Mutating a nanobody against a UspA domain-containing protein

The target is a UspA domain-containing protein from Gammaproteobacteria.

Target sequence: MFKNVLLAIDLNHKNQHQAAIDAAKQHAEMGSQLYVVSVIPLIETEGFVSSFLPQGYDKALIEKGQNVLREFTQTHLSGVDNIKHLVTHGKVYERIVEMAEQLSIDLIITTANNPVDPKHPNNFGPNVARISRNAGCSVLIIR

Starting nanobody, numbered sequentially along the chain: DVQLVESGGGLVQPGGSLRLSCAASESVLVLAVMAWYRQGPGEQRELVAVIFPLGNTKYADSVKGRFTISRDNAKNMVYLLMSNLRPEDTAVYYCNRLNDTPWGQGTQVTVSS

Computed backbone of the complex, before any changes:
């Protein structure tokens, strides 16, 4: 039985999560505490993009992300009460694993992104692979 | 998946202006870092301009002061206003989320007398 369930959502690809949402909803209906988490990824590039952002930018971005996430769950997880919404900024897999540890998560639910590499059509993306390798709890990877 | 379609390119004289448009197929740009790239003949694709979710912008040195990136989230649009165009700005211009794939067909900008 999973008591604390983390649903990882990429808000830039909202339409790719329906099966993961359905799984999270089933666990919540069985009495699991649902944490819906989105990590706003770091901009990992060199040159003119890697430079300084204004003070307070991260806080403002997180607040905007939380509003978007609440709207998302009101639409897609209607009828589920007691959802904890968490938005942070950082390296996606690291923040997910860190939160799972801090919140004593029993199950992480995540969606595998299909790669564009035709040689390996069933590989999942690097964040999902790193989550499954590094998590100290069960991971459900939805294809 | 979100499809991004570039338009607005064309032939223009040096010193001229063009406004490129990038239309998203879905309303998913609100938290995205959006970018314009360009690829000249025989060159690698290079980043030209970015716009962050909260409206901050950054530009490559070669276009700073001449190009302006903007977004209209209500219309799912990203724009690149190019002014004082030079022959070296000749390229196929692409719009995408920063560091994302796949690429659209792009829109050709040609600057020649």
């Amino acid at each position: 039985m999973f008591k604390n369930v983390l649903l990882a959502i990429d808000l830039n690809h909202k339409n790719q999560h329906q099966a993961a949402i359905d799984a999270a909803k089933q666990h919540a209906e069985m009495g699991s505490q649902l944490y819906v988490v989105s990590v706003i990824p770091l901009i990992e590039t060199e040159g003119f993009v890697s430079s300084f952002l204004p003070q307070g930018y991260d806080k403002a971005l997180i607040e905007k992300g939380q509003n978007v996430l609440r709207e998302f769950t009101q639409t897609h997880l209607s009828g589920v009460d007691n959802i904890k919404h968490l938005v942070t900024h950082g390296k996606v897999y690291e923040r997910i694993v860190e939160m799972a540890e801090q919140l004593s998560i029993d199950l992480i639910i995540t969606t595998a992104n299909n790669p564009v590499d035709p040689k390996h059509p069933n590989n999942f993306g690097p964040n999902v692979a790193r989550i499954s390798r590094n998590a100290g709890c069960s991971v459900l990877i939805i294809r | 998946d979100v499809q991004l379609v570039e338009s607005g390119g064309g032939l223009v004289q040096p010193g001229g202006s063009l406004r490129l448009s990038c239309a998203a197929s879905e309303s998913v740009l609100v938290l995205a870092v959006m970018a314009w790239y360009r690829q000249g003949p025989g060159e690698q694709r290079e980043l030209v301009a970015v716009i962050f979710p909260l409206g901050n912008t950054k530009y490559a040195d070669s276009v700073k002061g001449r190009f302006t990136i903007s977004r209209d989230n209500a219309k799912n649009m990203v724009y690149l206003l190019m002014s004082n165009l030079r022959p070296e700005d000749t390229a196929v211009y692409y719009c995408n989320r920063l560091n994302d794939t796949p690429w659209g067909q792009g829109t050709q900008v040609t600057v020649s007398s």

Every structure and every effect on binding described here comes from computer prediction, and none has been measured.

Round 1. Asn56His + Leu98Phe ranks worse than the starting design. In the nanobody, Asn56 of CDR2 rests against the target's Tyr57, and Leu98 of CDR3 against its Ile43. The variant cannot be placed reliably on the target, so its contacts are unknown. Both mutations put a ring into an existing contact and may crowd it, but their effects can't be separated.

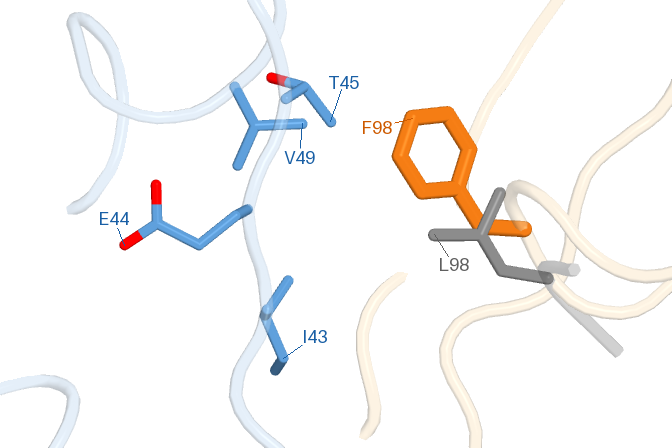
Leu98Phe near target Ile43, Glu44, Thr45 and Val49, with the old side chain gray, the new one orange and the target's residues blue. Throughout, dashed lines are the polar contacts of just the one model drawn; some don't hold up in repeat predictions, and the text doesn't count them.

Round 2. Thr101Trp, in CDR3, also ranks worse, so the starting design stays. Thr101 only grazes the target's Val116, and with tryptophan there the binding mode becomes uncertain. My inference is that this marginal contact offers no pocket for a large indole ring.

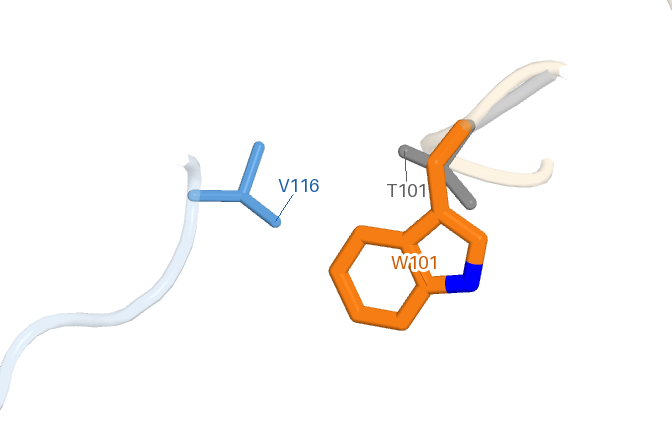
Thr101Trp beside target Val116, with the variant laid onto the earlier design's pose.

Round 3. Asn56Pro ranks better and becomes the best design so far. Where asparagine touched only the target's Tyr57, proline also reaches Leu53 and Pro54. The nanobody's Pro53 gains a backbone hydrogen bond to that tyrosine, while its Val50 and Ala60 lose contact with target Val49 and Phe48, respectively. A compact nonpolar ring suits this hydrophobic patch, and proline's restricted backbone may also steady CDR2.

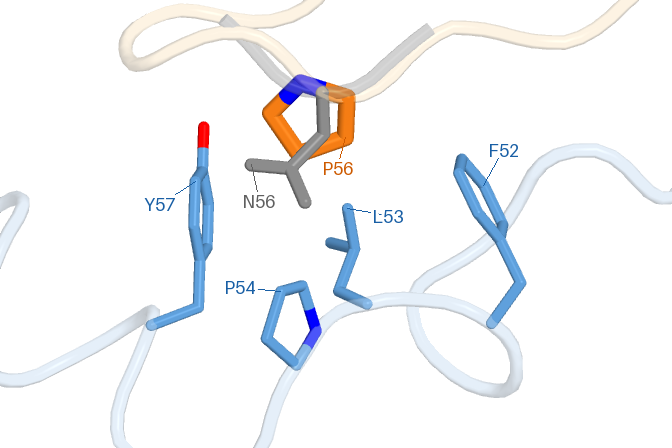
Asn56Pro with target Phe52, Leu53, Pro54 and Tyr57.

Round 4. With Leu31Ala + Thr57Ala, the design ranks far worse and has no dependable pose. Leu31 in CDR1 lies against the target's Leu11, Gly65 and Val68, whereas the nanobody's Thr57 just brushes target Phe52. Cutting leucine back to a methyl group probably leaves a hydrophobic site unfilled. That makes Leu31Ala the likelier cause, though it isn't tested alone.

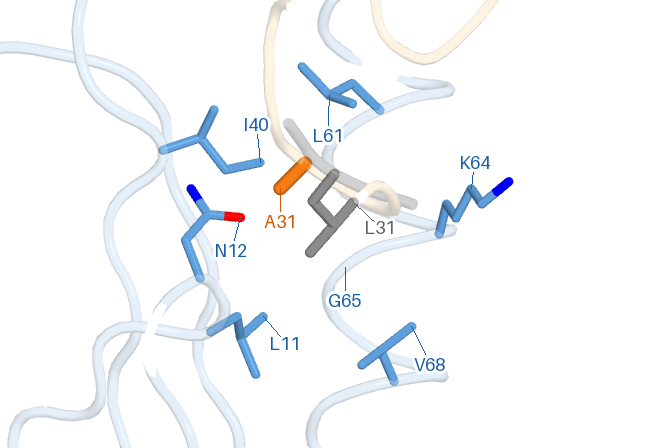
Leu31Ala among target Leu11, Asn12, Ile40, Leu61, Lys64, Gly65 and Val68.

Round 5. Lys58Asp + Leu98Ile + Asp100Glu ranks better, and all three mutations join Pro56 in the best design so far. In CDR2, Lys58 lay against the target's Phe48 and Phe52, and the shorter aspartate keeps only Phe48. In CDR3, Leu98 was touching target Thr45, and isoleucine meets Ile43 instead, a natural hydrophobic partner. Asp100 had no consistent contact, while the longer glutamate just reaches target His13. The nanobody's Phe52 also loses contact with the target's Phe52. These mixed changes don't clearly explain the gain, so the credit stays with the combination.

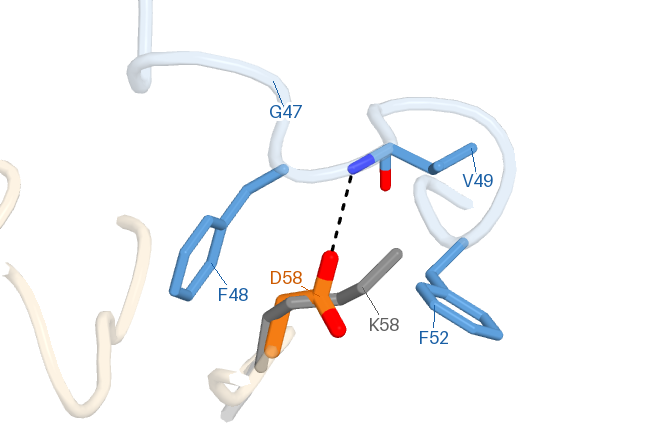
Lys58Asp near target Gly47, Phe48, Val49 and Phe52.

Round 6. Val30Leu + Leu54Arg + Tyr59Arg ranks far worse, with no trustworthy placement of the nanobody. Beforehand, Val30 in CDR1 touches the target's Lys64, and Tyr59 in CDR2 skims its Phe48. Leu54, also in CDR2, sits against a target helix at Tyr57, Ala60, Leu61 and Lys64. Arginine there would put a positive charge on a largely nonpolar surface next to a lysine. That is a plausible problem, but the other mutations may contribute.

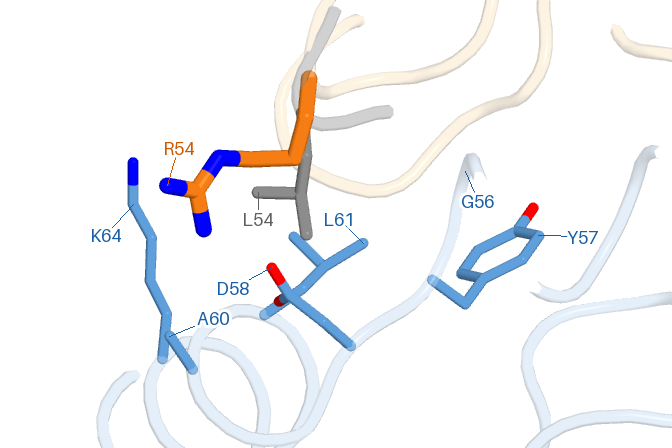
Leu54Arg beside target Tyr57, Ala60, Leu61 and Lys64.

Round 7. Phe52Asn + Tyr59Val likewise ranks far worse, and the complex is too uncertain to interpret. The nanobody's Phe52 in CDR2 had been leaning on target Leu53, with Tyr59 at the fringe of target Phe48. Both mutations remove an aromatic ring. I suspect position 52 more, since a small polar amide is a poor substitute for phenylalanine against a leucine.

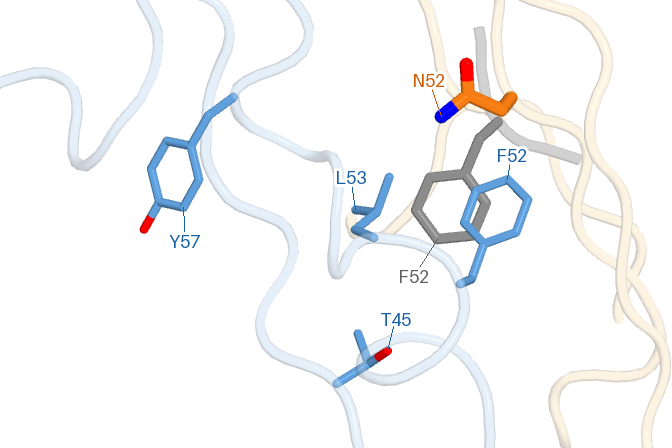
Phe52Asn near target Thr45, Phe52, Leu53 and Tyr57.

Round 8. Ser27Asp + Leu31Ile + Arg97Leu ranks worse than the best design so far. In CDR1, Asp27 turns serine's faint contact with target Lys14 into a salt bridge. Ile31 keeps target Leu11 and picks up Ile40, but gives up Gly65 and Val68. In CDR3, Arg97 lay against target His13 and hydrogen-bonded to it and to the Asn12 backbone, whereas leucine merely touches Asn12. Elsewhere, the nanobody's Glu26 settles against target Asn15, its Leu54 leaves Leu61, and its Asn99 loses a hydrogen bond to the Glu44 backbone. The losses apparently outweigh the new salt bridge.

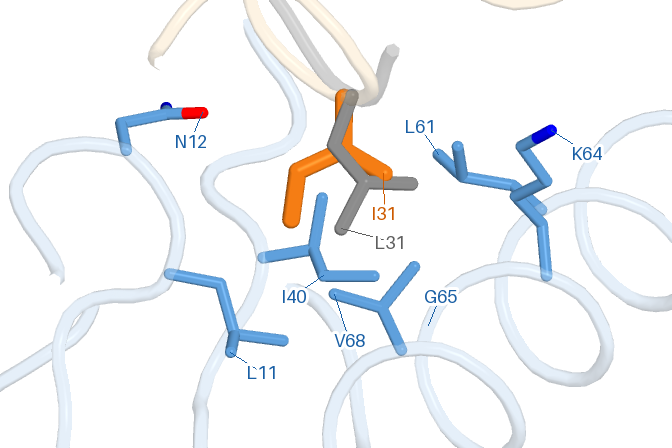
Leu31Ile with target Leu11, Ile40, Gly65 and Val68.

Round 9. Val28Asp + Pro53Thr ranks better and is carried forward as the best design so far. Val28 in CDR1 hardly reached the target's Asn12, but aspartate forms a salt bridge with its Lys14. Thr53 in CDR2 preserves proline's backbone hydrogen bond to target Tyr57 and its contact with Leu61. The nanobody's Ala32 and Leu54 gain backbone hydrogen bonds to target Asn12 and Tyr57, respectively, and its Glu100 closes up against His13. The charge pairing may help, and so may a CDR2 backbone freed from one proline ring, but neither is isolated.

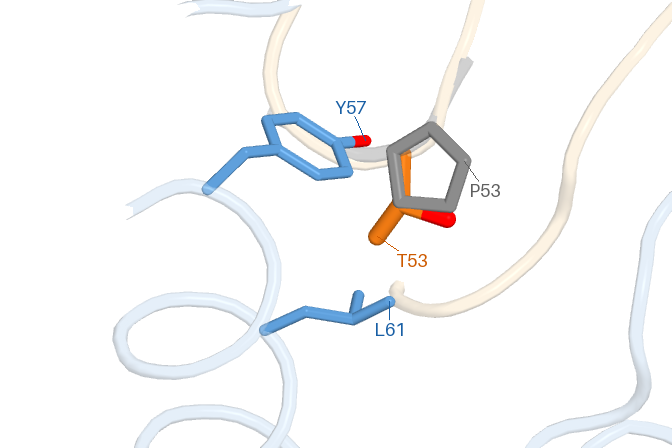
Pro53Thr beside target Tyr57 and Leu61.

Round 10. Leu31Ile + Val50Ile ranks about the same, so neither mutation is kept. Leu31 spans the target's Leu11, Lys64, Gly65 and Val68, while isoleucine touches Leu11 and Asn12. In CDR2, the extra carbon of Ile50 firms up valine's slight contact with target Phe48. The nanobody's Thr53 now meets target Lys64, but its Ala32 loses the hydrogen bond to Asn12. The exchanges seem to balance.

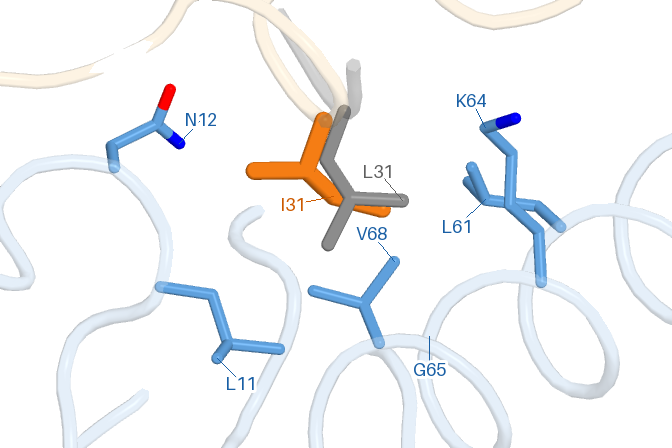
Leu31Ile among target Leu11, Asn12, Lys64, Gly65 and Val68.

Round 11. Leu31Ile alone leaves the ranking essentially unchanged and is not adopted. Isoleucine again leaves the target's Lys64, Gly65 and Val68, and sits against Leu11, Asn12 and Ile40. The nanobody's Thr53 gain and Ala32 loss recur. The site evidently accepts either aliphatic isomer, which suggests that Ile31 was not the main trouble in round 8.

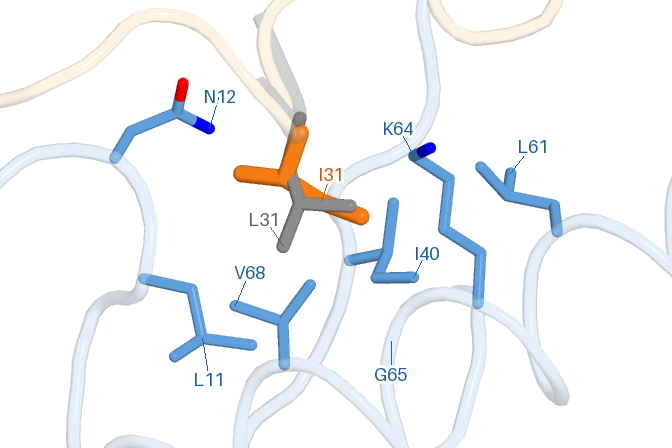
Leu31Ile near target Leu11, Asn12, Ile40 and Val68.

Round 12. Asp28Glu + Ile98Phe + Thr101Ser ranks far worse. Glu28 retains the salt bridge to target Lys14 and also lies against it. Phe98 touches target Ile43 and Thr45 just as isoleucine does. Ser101 drops the faint contact with Val116, and the nanobody's Glu100 no longer rests on His13. These modest changes don't account for so large a fall. Phe98 also features in round 1, so its bulk is a suspect, though an unproven one.

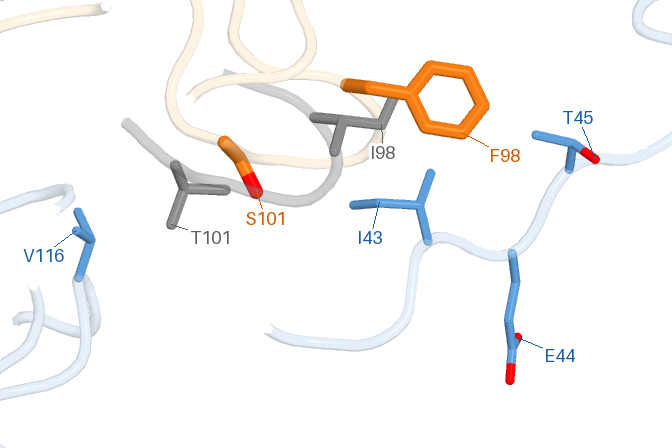
Ile98Phe + Thr101Ser with target Ile43, Glu44, Thr45 and Val116.

Round 13. Val50Ile + Thr57Met ranks about level with the best design so far, which stays. Ile50 again makes fuller contact with target Phe48. Met57 just reaches target Phe52, where threonine had no lasting contact. The nanobody's Pro56 also meets that phenylalanine, while its Glu100 eases off His13. The added hydrophobic contact brings no net benefit.

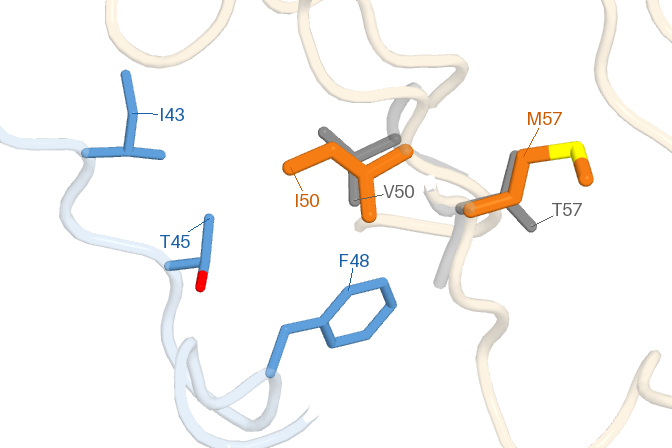
Val50Ile + Thr57Met, shown with target Ile43, Thr45 and Phe48.

Round 14. Arg97Gln ranks worse. Arginine lies against the target's His13, whereas the shorter glutamine only grazes Asn12. The nanobody's Glu100 loses both its hydrogen bond and its close fit to His13, and a new backbone hydrogen bond between its Glu26 and target Asn15 doesn't compensate. Arginine's long side chain and flat, charged tip probably help organize CDR3 around the histidine. That would also fit the result with leucine in round 8.

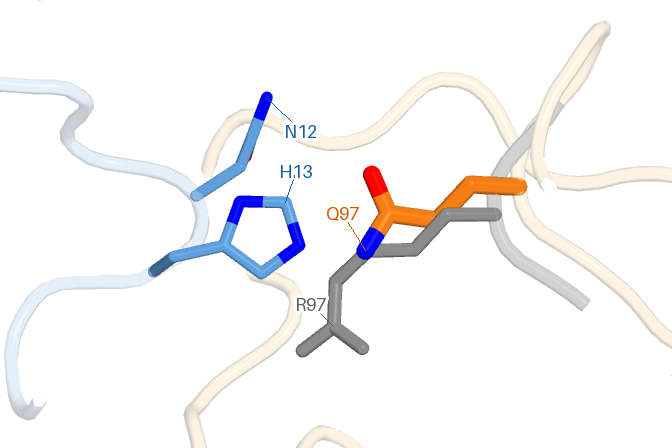
Arg97Gln beside target Asn12 and His13.

Round 15. Val50Ile by itself makes no real difference to the ranking, and valine stays. Isoleucine sits more closely against target Phe48, while the nanobody's Glu100 loses its snug contact with His13. There seems to be room for another carbon here, but little reward for adding it.

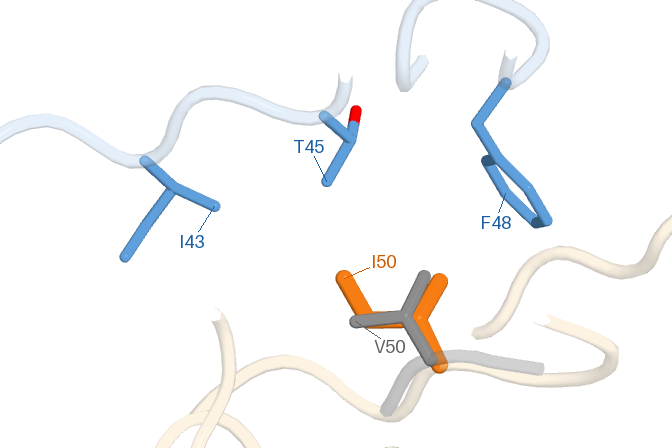
Val50Ile near target Ile43, Thr45 and Phe48.

Round 16. Tyr59Phe + Thr101Gly ranks much the same and is not kept. Phe59 skims target Phe48 as tyrosine does, Gly101 gives up the slight contact with Val116, and the nanobody's Glu100 again loosens from His13. Neither the tyrosine hydroxyl nor the threonine side chain appears important. Both effects recur from round 12 at positions 100 and 101, so they are unlikely to explain that fall.

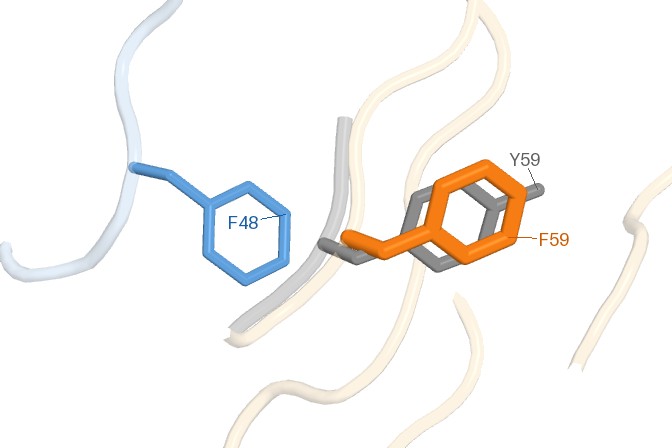
Tyr59Phe beside target Phe48.

Round 17. Val30Thr + Leu31Phe + Val50Trp ranks far worse and yields no credible pose. Val30 had lightly touched the target's Lys64 and Val68, Leu31 had fitted among Leu11, Lys64, Gly65 and Val68, and Val50 had brushed Phe48. Positions 31 and 50 both tolerate isoleucine, so aromatic rings may simply be too large for one or both. The polar Thr30 can't be excluded either.

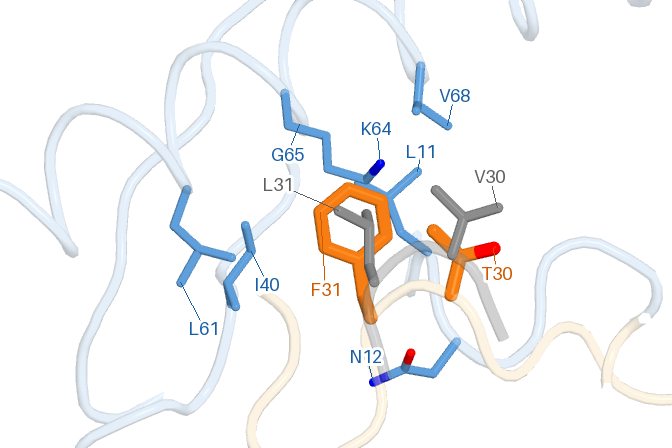
Leu31Phe + Val30Thr among target Leu11, Lys64, Gly65 and Val68.

The best design overall comes from round 9 and carries Val28Asp + Pro53Thr + Asn56Pro + Lys58Asp + Leu98Ile + Asp100Glu. It ranks far better than the start, and its predicted interface is of moderate confidence.

Final sequence: DVQLVESGGGLVQPGGSLRLSCAASESDLVLAVMAWYRQGPGEQRELVAVIFTLGPTDYADSVKGRFTISRDNAKNMVYLLMSNLRPEDTAVYYCNRINETPWGQGTQVTVSS

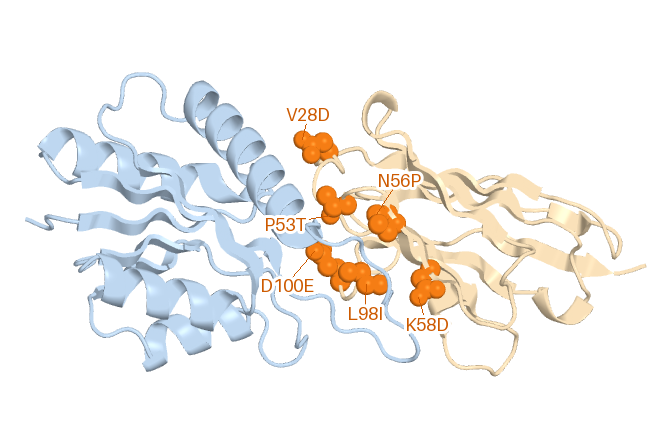
The whole final complex, with the target pale blue, the nanobody pale orange and the side chains that differ from the start as orange spheres.

The predictions favor a nanobody with well-fitted nonpolar side chains along the target's hydrophobic surfaces. Position 31 takes leucine or isoleucine against target Leu11. In CDR2, Phe52, Leu54 and Pro56 together cover target Leu53, Tyr57, Ala60 and Leu61, supported by backbone hydrogen bonds from Thr53 and Leu54 to Tyr57. Pro56 is the one improvement demonstrated alone. The nanobody's Val33 and Ile98 meet target Ile43, and its framework Leu47 meets Thr45 and Phe48.

At the polar sites, the models favor keeping the nanobody's Arg97 against target His13, with Glu100 beside it. They also support Asp28 paired with target Lys14, and Asp58, which touches target Phe48 and hydrogen-bonds to the Ser50 backbone, although these acidic residues were all introduced in combinations.

On the nanobody, the predictions argue against tryptophan at 101 and against shortening Arg97. With less certainty, because the mutations came in groups, they disfavor alanine at 31, aromatic rings at 31, 50 or 98, a small polar residue at 52 and a positive charge at 54. Conservative changes at 50 and 59 are tolerated but bring no predicted gain.